The starting design is a 69-residue minibinder set against a sugar kinase from Salmonella enterica. Every structure here is computed, and every effect on binding comes from a model's assessment of the interface rather than from measurement.

Target sequence: MPYARRLAFVKENGGTISFDPNIRKEMLKIREMSQAFEYILDYTDFFLPSDGELDYFGLSKSRDEEKIVARLHKRGIAHVIIKRGARGASYYSKDEQHHVAGYPVKVVDPTGAGDCFGATFVSLFLAGYSVPDALAHANAAGSLAISARGPMEGTSTLAQIKELMRQQN

Starting design: MEYVPDPDAEGRVYFNFQLISKNGTSYMTVVADPKEKKAKYFFPPDKTNSEENKKELEKLAEKVISLFE

Folding the sequences together gives this model.
């Protein structure tokens, strides 16, 4: 039970691990990179790849997103969130899926958008928000991050996120 | 509308982690260099992190880095 032991360690400390890979596919051909990636996935509760990264994880034989996600679930990753940039985002668990549209914002600096998205989604999900609500808030947070300058300038409060969602609805 | 990957043209890979616990939310990045087969980690300087969460994230980082040794 190697995976159960590692997950139990994190959960015993009350933590939830969110992993955003940000990896180019050619890097997974390098043994040490592939080993690190596989190790991290075994401890990941929330896996947040970008749309373009998803093909790296589903094997070259299939490009069907649902089949790739199903393989991730079989290895124990309960929550998969695919970031699609301007096309929004998609959430998958074993029993449900949800999709939200993107927010039209002016792109200034895309750096850090994934961090804002992940922080917002996982925090709200664990706080009891429904998946559609948490996903919509996270998508708004990522959109606010790309409309700001510099990696840390795009950090958003919940109030700023809710205001963006209100303006677009 | 443009999806832009992380800004490292040197071929280094950034593994970004978020730990959420009773001590708040903390962030850590592992930077892996496939050419030199080395890795290191850092806590983003613009993010507030609890010392308890940092200790837990360091355990994860040290394990990941050991795979490059």
């Amino acid at each position: 039970m190697p995976y159960a032991r590692r997950l139990a360690f994190v959960k015993e400390n009350g933590g939830t691990i969110s992993f955003d890979p940000n990896i180019r596919k050619e890097m997974l051909k390098i043994r040490e990179m592939s080993q690190a990636f596989e190790y991290i996935l075994d401890y990941t509760d929330f896996f947040l790849p970008s749309d373009g990264e998803l093909d790296y994880f589903g094997l070259s034989k299939s490009r069907d997103e649902e089949k790739i996600v199903a393989r991730l679930h079989k290895r124990g990753i309960a929550h998969v969130i695919i970031k699609r940039g301007a096309r929004g985002a998609s959430y998958y668990s074993k029993d449900e899926q949800h999709h939200v549209a993107g927010y039209p914002v002016k792109v200034v600096d895309p750096t850090g958008a994934g961090d804002c998205f992940g922080a917002t989604f996982v925090s709200l999900f664990l706080a009891g928000y429904s998946v559609p609500d948490a996903l919509a808030h996270a998508n708004a947070a990522g959109s606010l991050a790309i409309s700001a300058r510099g990696p840390m300038e795009g950090t958003s409060t919940l109030a700023q996120i809710k205001e963006l969602m209100r303006q677009q609805n | 509308m443009e999806y832009v990957p992380d800004p490292d043209a040197e071929g280094r890979v950034y593994f970004n982690f978020q730990l959420i616990s009773k001590n708040g939310t903390s962030y850590m990045t592992v930077v892996a260099d496939p050419k030199e087969k080395k890795a290191k980690y850092f806590f983003p300087p613009d993010k507030t992190n609890s010392e308890e969460n940092k200790k837990e994230l360091e355990k994860l980082a040290e394990k990941v880095i050991s795979l490059f040794e």

The binder's first strand pairs with a target strand, with Asn16, Gln18 and Ile20 making backbone hydrogen bonds to the target's Asp20, Ser18 and Thr16. Binder Val13, Phe15 and Phe17 lie against a hydrophobic patch that includes target Phe19, Ile23, Met33 and Ile40. Alongside, the binder's helix rests Lys63, Val64, Leu67 and Phe68 on the target helix carrying Ala36 and Tyr39. All mutations below are in the binder.

Q: What does Ile20→Val + Leu67→Ile do to the starting design?

A: It gives a better predicted binder, which becomes the best design so far. Val20 keeps the backbone bond to target Thr16 and the contact with Leu126, but leaves Val122. Ile67 still touches target Ala36 and Tyr39 and adds Glu32 and Gln35. That wider reach may help, though the two effects cannot be separated.

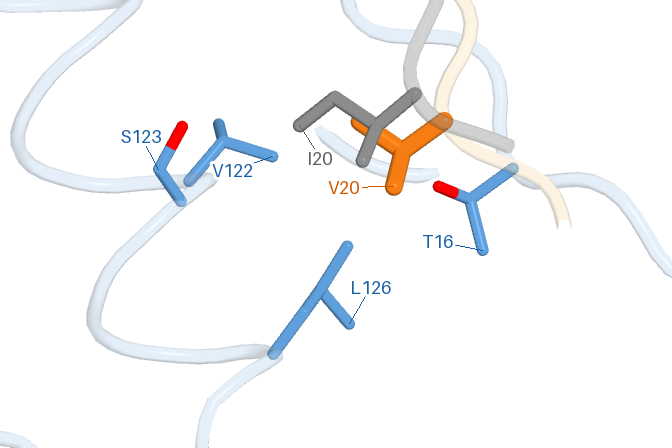
Ile20→Val near target Thr16, Val122 and Leu126, with the old side chain gray, the new one orange and target residues blue. These views use one predicted model apiece and draw its polar contacts as dashes; some don't hold up in repeat predictions, and the text doesn't count them.

Q: How does Pro5→Asp + Lys63→Trp compare with the best design so far?

A: Predicted binding is weaker, and the model cannot place the binder with confidence. Pro5 only grazed target Pro110, while Lys63 lay against Tyr39. A bulky indole may fit poorly there, or removing proline may loosen the binder's loop.

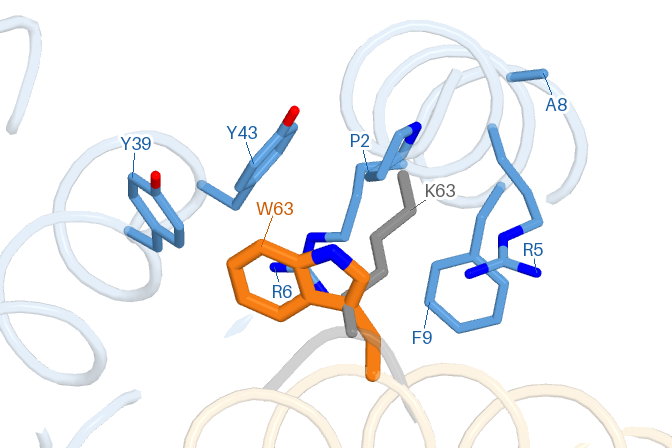
Lys63→Trp with target Phe9, Tyr39 and Tyr43.

Q: What comes of Phe17→Thr + Asp33→Met?

A: The pair underperforms in silico. Phe17 sat against target Phe19 and Ile40, which the smaller, more polar threonine hardly reaches. Position 33 loses only a faint contact with the target's Met33, so the missing aromatic ring is the likelier cause.

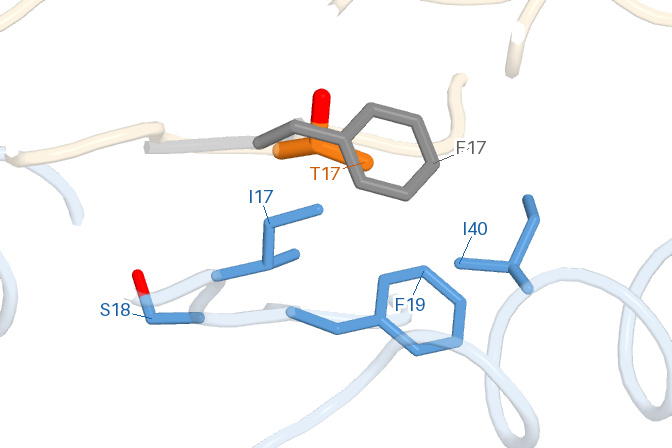
Phe17→Thr beside target Phe19 and Ile40.

Q: Now consider Tyr3→Phe + Val64→Leu. What changes?

A: This variant is predicted to bind more weakly. Phe3 makes no lasting target contact, while Leu64 keeps target Tyr39 and Ile40 and adds Ala36. However, binder Phe15 leaves target Ile23, and Asn16 loses its backbone bond to Asp20. The longer leucine may be nudging the strand out of place.

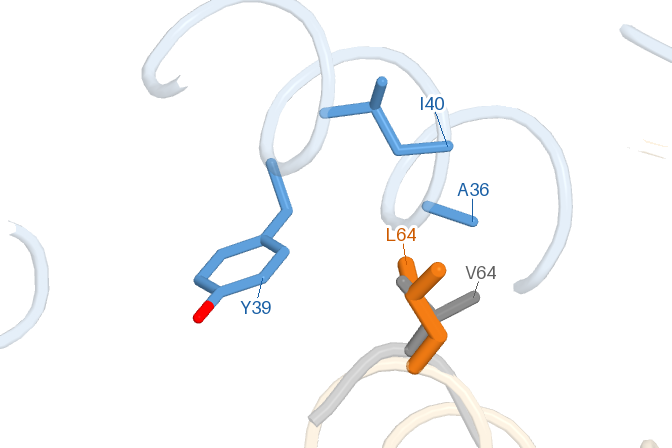
Val64→Leu with target Ala36, Tyr39 and Ile40.

Q: What about Val20→Ser on its own?

A: Predicted binding is about the same, and Val20 stays. Serine gives up the contact with target Leu126 but keeps the backbone bond to Thr16. This position seems to contribute mainly through its backbone.

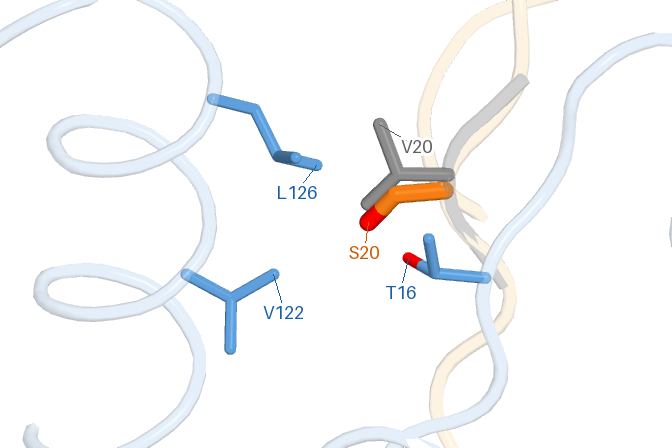
Val20→Ser near target Thr16, Val122 and Leu126.

Q: How does the design respond to Asp33→Arg + Glu56→Ser?

A: It becomes a poorer predicted binder. Arg33 finds no stable partner on the target. Glu56 lay against target Phe9, whereas Ser56 only brushes Val10 and Asn13. Binder Ala32 and Lys37 also lose their contacts with target Met33 and Glu32, so the trouble could lie at either site.

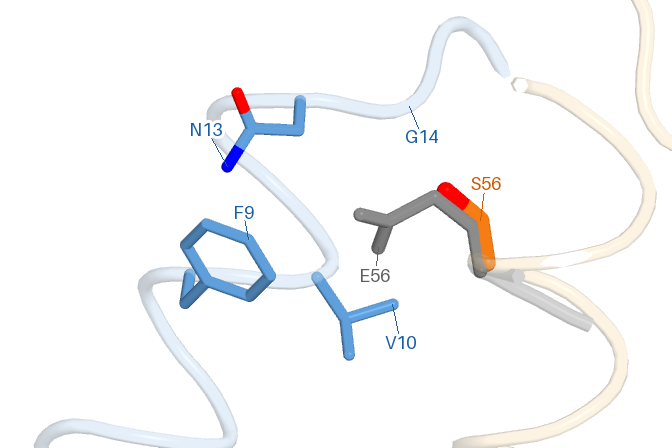
Glu56→Ser with target Phe9, Val10 and Asn13.

Q: What is the effect of Lys63→Leu + Phe68→Asn?

A: Predicted binding is far weaker, with no reliable placement of the binder. Lys63 touched target Tyr39, and Phe68 covered Glu32, Met33 and Ala36. Putting a small polar amide on that largely nonpolar surface is a plausible cause, but the change at 63 may share responsibility.

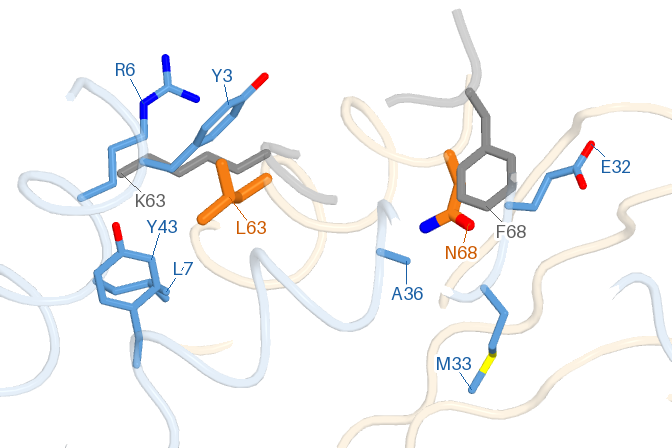
Lys63→Leu + Phe68→Asn with target Leu7, Glu32, Met33, Ala36 and Tyr43.

Q: Suppose the only mutation is Ala32→Ser. What follows?

A: It is predicted to impair binding severely. Ala32, on the binder's second strand, touched target Met33, and with serine the model no longer settles on a pose. A hydroxyl may be awkward in this nonpolar spot, but the contacts do not explain so large a drop.

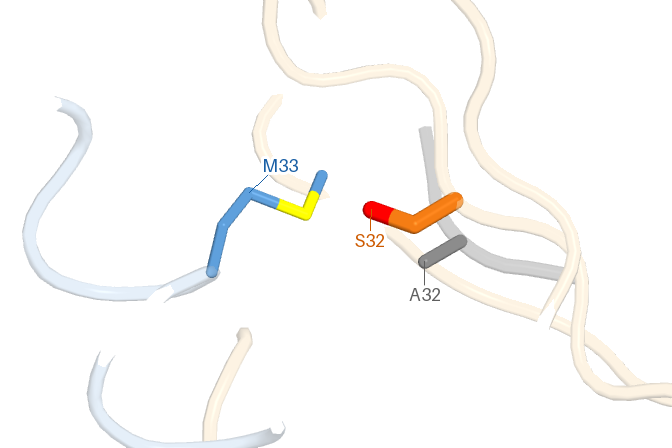
Ala32→Ser next to target Met33.

Q: What happens with Val13→Ala?

A: It is predicted to bind far more tightly and becomes the best design so far. Valine touched target Ile23, Met27 and Met33, while alanine keeps only Ile23. Yet binder Tyr14 gains a backbone bond to target Asn22, Asn16 adds a hydrogen bond to the backbone of Asp20, and Phe15 reaches Ala36. The smaller side chain probably lets the strands pair along a longer stretch.

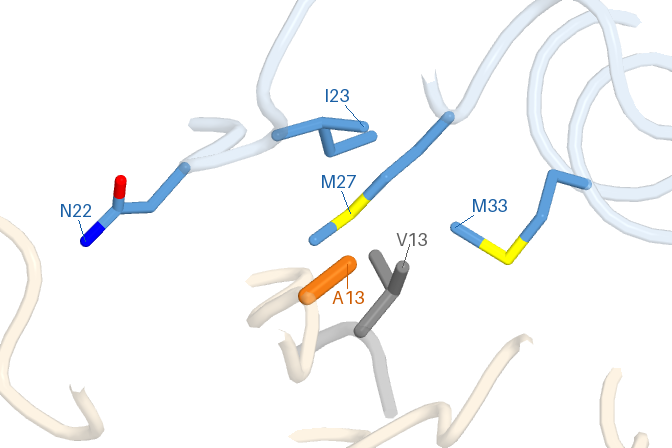
Val13→Ala with target Asn22, Ile23, Met27 and Met33.

Q: With Ala13 in place, how does Gly11→Asp + Gln18→Met fare?

A: It underperforms in silico by a wide margin. Asp11 loses glycine's faint contacts with target Arg24 and Met27. Met18 keeps the backbone bond to target Ser18 but trades Val122 for Gly118 and Ala119. The binder shifts, and the newly gained bonds to target Asn22 and Asp20 disappear. Either a less flexible loop or the relocated side chain could be disturbing the pairing.

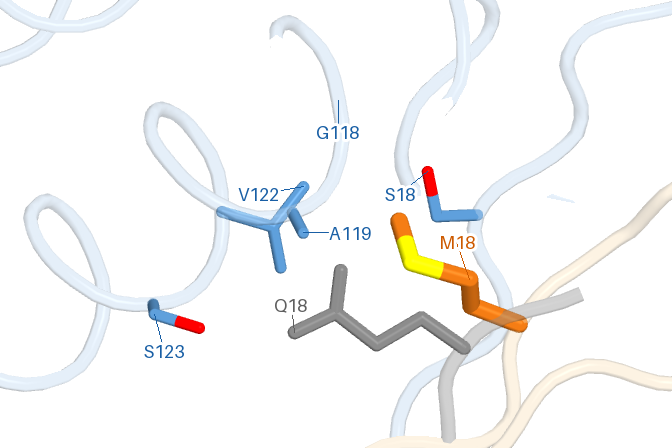
Gln18→Met among target Ser18, Gly118, Ala119 and Val122.

Q: What does the model make of Leu19→Met?

A: Predicted binding is essentially unchanged, so leucine stays. Leu19 rested on target Ile17, while methionine only skims Thr16 and Ile17. Looser hydrophobic packing appears tolerable here.

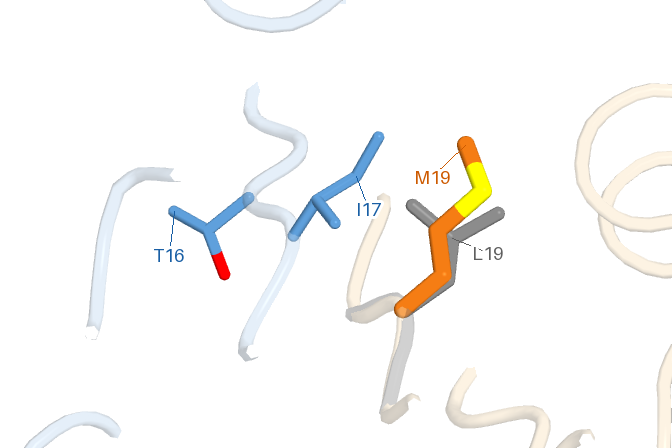
Leu19→Met beside target Thr16 and Ile17.

Q: Turning to the binder's helix, what does Glu56→Ala + Lys59→Glu do?

A: The pair outperforms in silico and is carried forward. Glu56 had hydrogen-bonded to target Asn13, whereas Ala56 sits against Arg6 and Leu7. Lys59 had no persistent partner in the preceding design, but Glu59 nestles against target Ala4, Arg5 and Arg6 and hydrogen-bonds to the backbone of Arg5, Arg6 and Leu7. A carboxylate suits the exposed backbone NH groups at the start of a helix, so it probably caps this one. Alanine may help by making room.

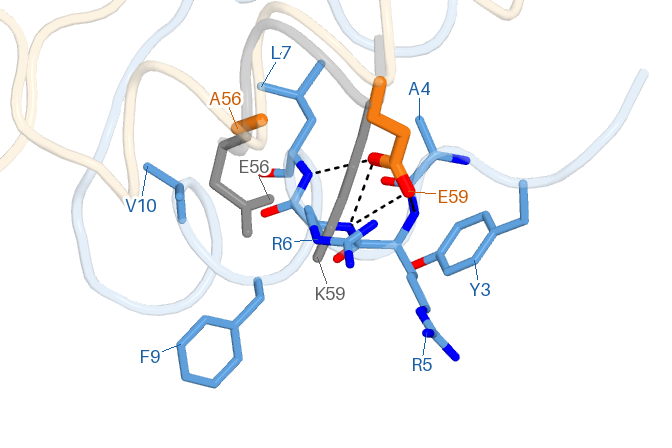
Glu56→Ala + Lys59→Glu with target Ala4, Arg5, Arg6 and Leu7.

Q: How does Tyr3→Ile compare with this design?

A: The two are about equal in silico, and tyrosine is kept. Neither side chain holds a contact with the target, so there is apparently little to gain or lose.

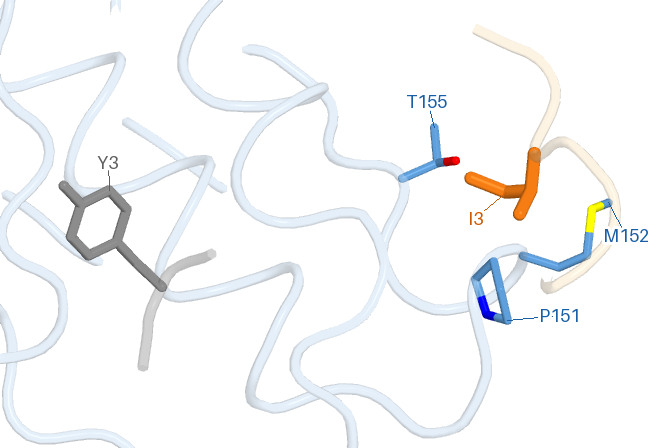
Tyr3→Ile near target Pro151, Met152 and Thr155, with the old binder laid onto the new pose.

Q: What results from Lys47→Tyr + Glu59→Leu?

A: These mutations are predicted to impair binding. Loop position 47 stays clear of the target with either residue. Leu59 touches target Phe9 but cannot make glutamate's hydrogen bonds to the backbone of Arg5, Arg6 and Leu7. This supports the capping idea, although the change at 47 prevents a clean test.

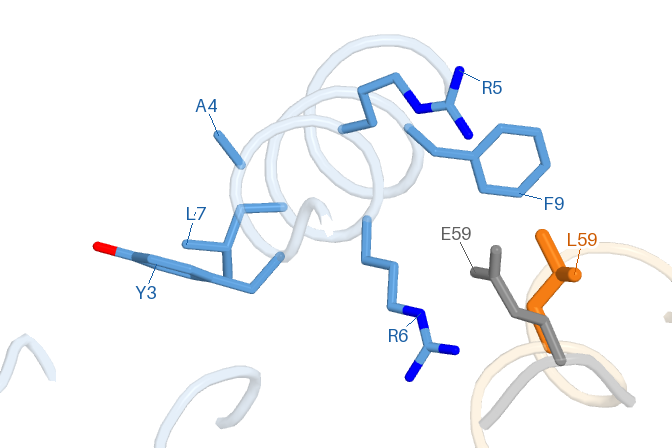
Glu59→Leu with target Arg5, Arg6, Leu7 and Phe9.

Q: And Tyr3→Phe by itself?

A: Predicted binding holds level, and the mutation is not kept. Position 3 again sits outside the interface. This points to Val64→Leu as the cause of the earlier setback, though that trial used a different parent design.

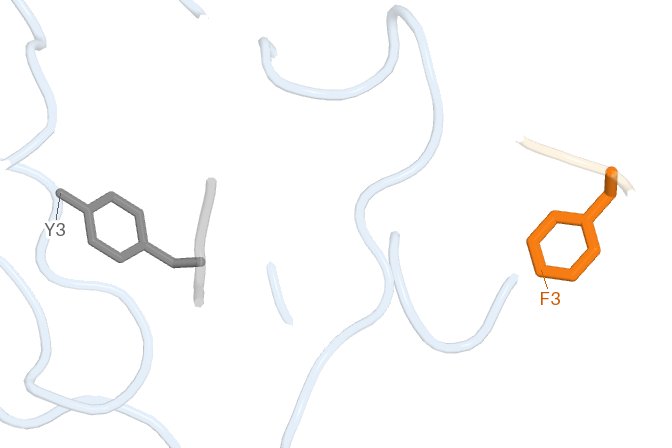
Tyr3→Phe, with the old binder laid onto the new pose and no target residue close enough to draw.

Q: What does Met1→Gln do?

A: It makes no clear difference to predicted binding, so methionine remains. Met1 barely reached target Val107, and glutamine forms no lasting contact. The binder's tip seems to contribute little.

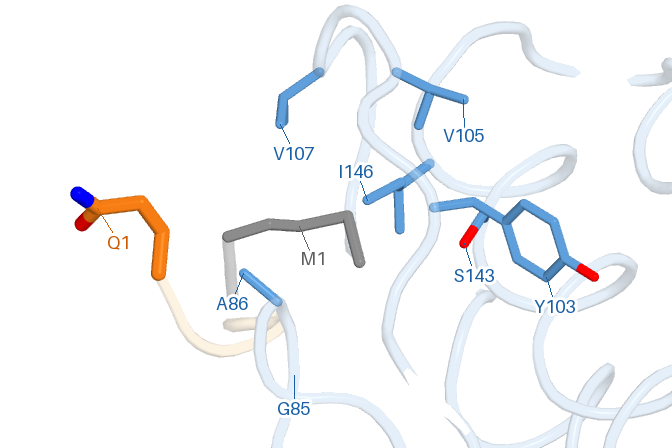
Met1→Gln near target Tyr103, Val105 and Val107.

Q: How does Ala32→Lys + Lys55→His turn out?

A: It is about as good a predicted binder as the best design so far, which stands. Lys32 reaches target Met27, where alanine now only grazed Met33. His55 keeps lysine's contact with target Arg6 and adds a hydrogen bond. Position 32 can therefore hold a long, charged residue in this setting, so the serine result does not establish a general need for a small nonpolar one.

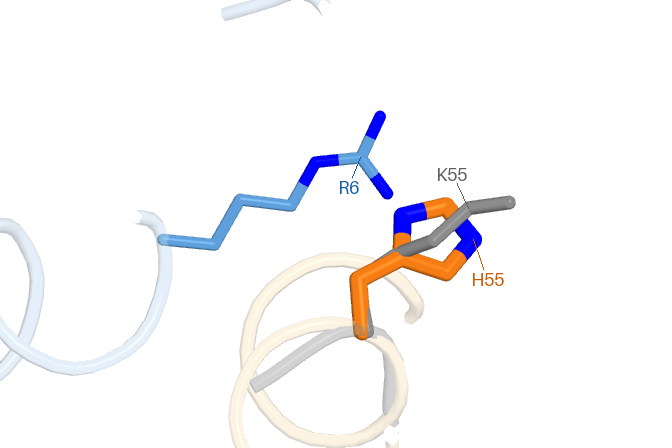
Lys55→His next to target Arg6.

Q: What is the outcome of Pro5→Ala + Leu19→Pro?

A: The variant is a much poorer predicted binder, and its position on the target becomes uncertain. Pro5 had no regular contact, while Leu19 lay against target Val10 and Ile17. Proline lacks a backbone NH and distorts strands, so it probably disrupts the pairing on either side of position 19, though Ala5 is not tested alone.

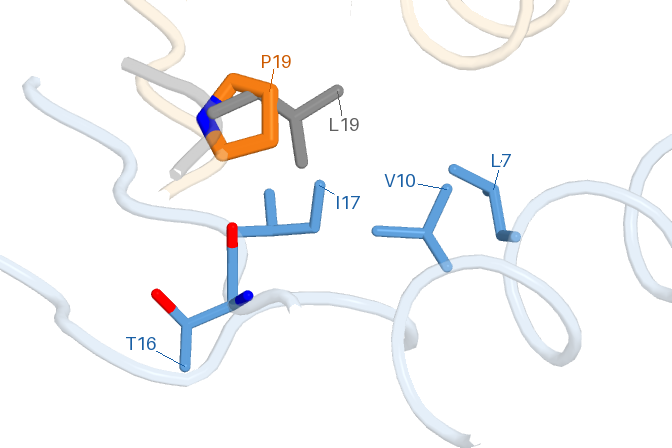
Leu19→Pro with target Leu7, Val10, Thr16 and Ile17.

The best design overall carries Val13→Ala + Ile20→Val + Glu56→Ala + Lys59→Glu + Leu67→Ile. Its interface is modelled with confidence, and its predicted binding is far stronger than that of the starting design.

Final design: MEYVPDPDAEGRAYFNFQLVSKNGTSYMTVVADPKEKKAKYFFPPDKTNSEENKKALEELAEKVISIFE

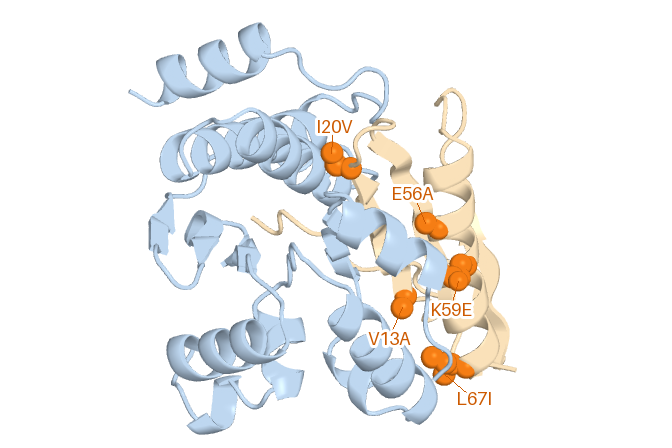
The whole final complex, with the target pale blue, the binder pale orange and the side chains that differ from the start as orange spheres.

For this target, the predictions favor an unbroken binder strand whose positions 14, 16, 18 and 20 pair with target Asn22, Asp20, Ser18 and Thr16. A small alanine at 13 is the clearest single gain. They also favor hydrophobic cover for the target's Phe19, Met33, Ala36 and Ile40, supplied by aromatic rings at binder positions 15, 17 and 68, valine at 64 and isoleucine at 67. At the start of the target helix around Arg5 to Leu7, they favor glutamate at binder position 59 together with alanine at 56.

The predictions argue against serine at 32 and, less firmly because the mutations came in pairs, against proline within the pairing strand, small polar residues at 17 or 68, extra bulk at 64, and replacing Lys63, Gly11 or Gln18. Binder positions 1 and 3, and the side chain at 20, appear to leave room for variation.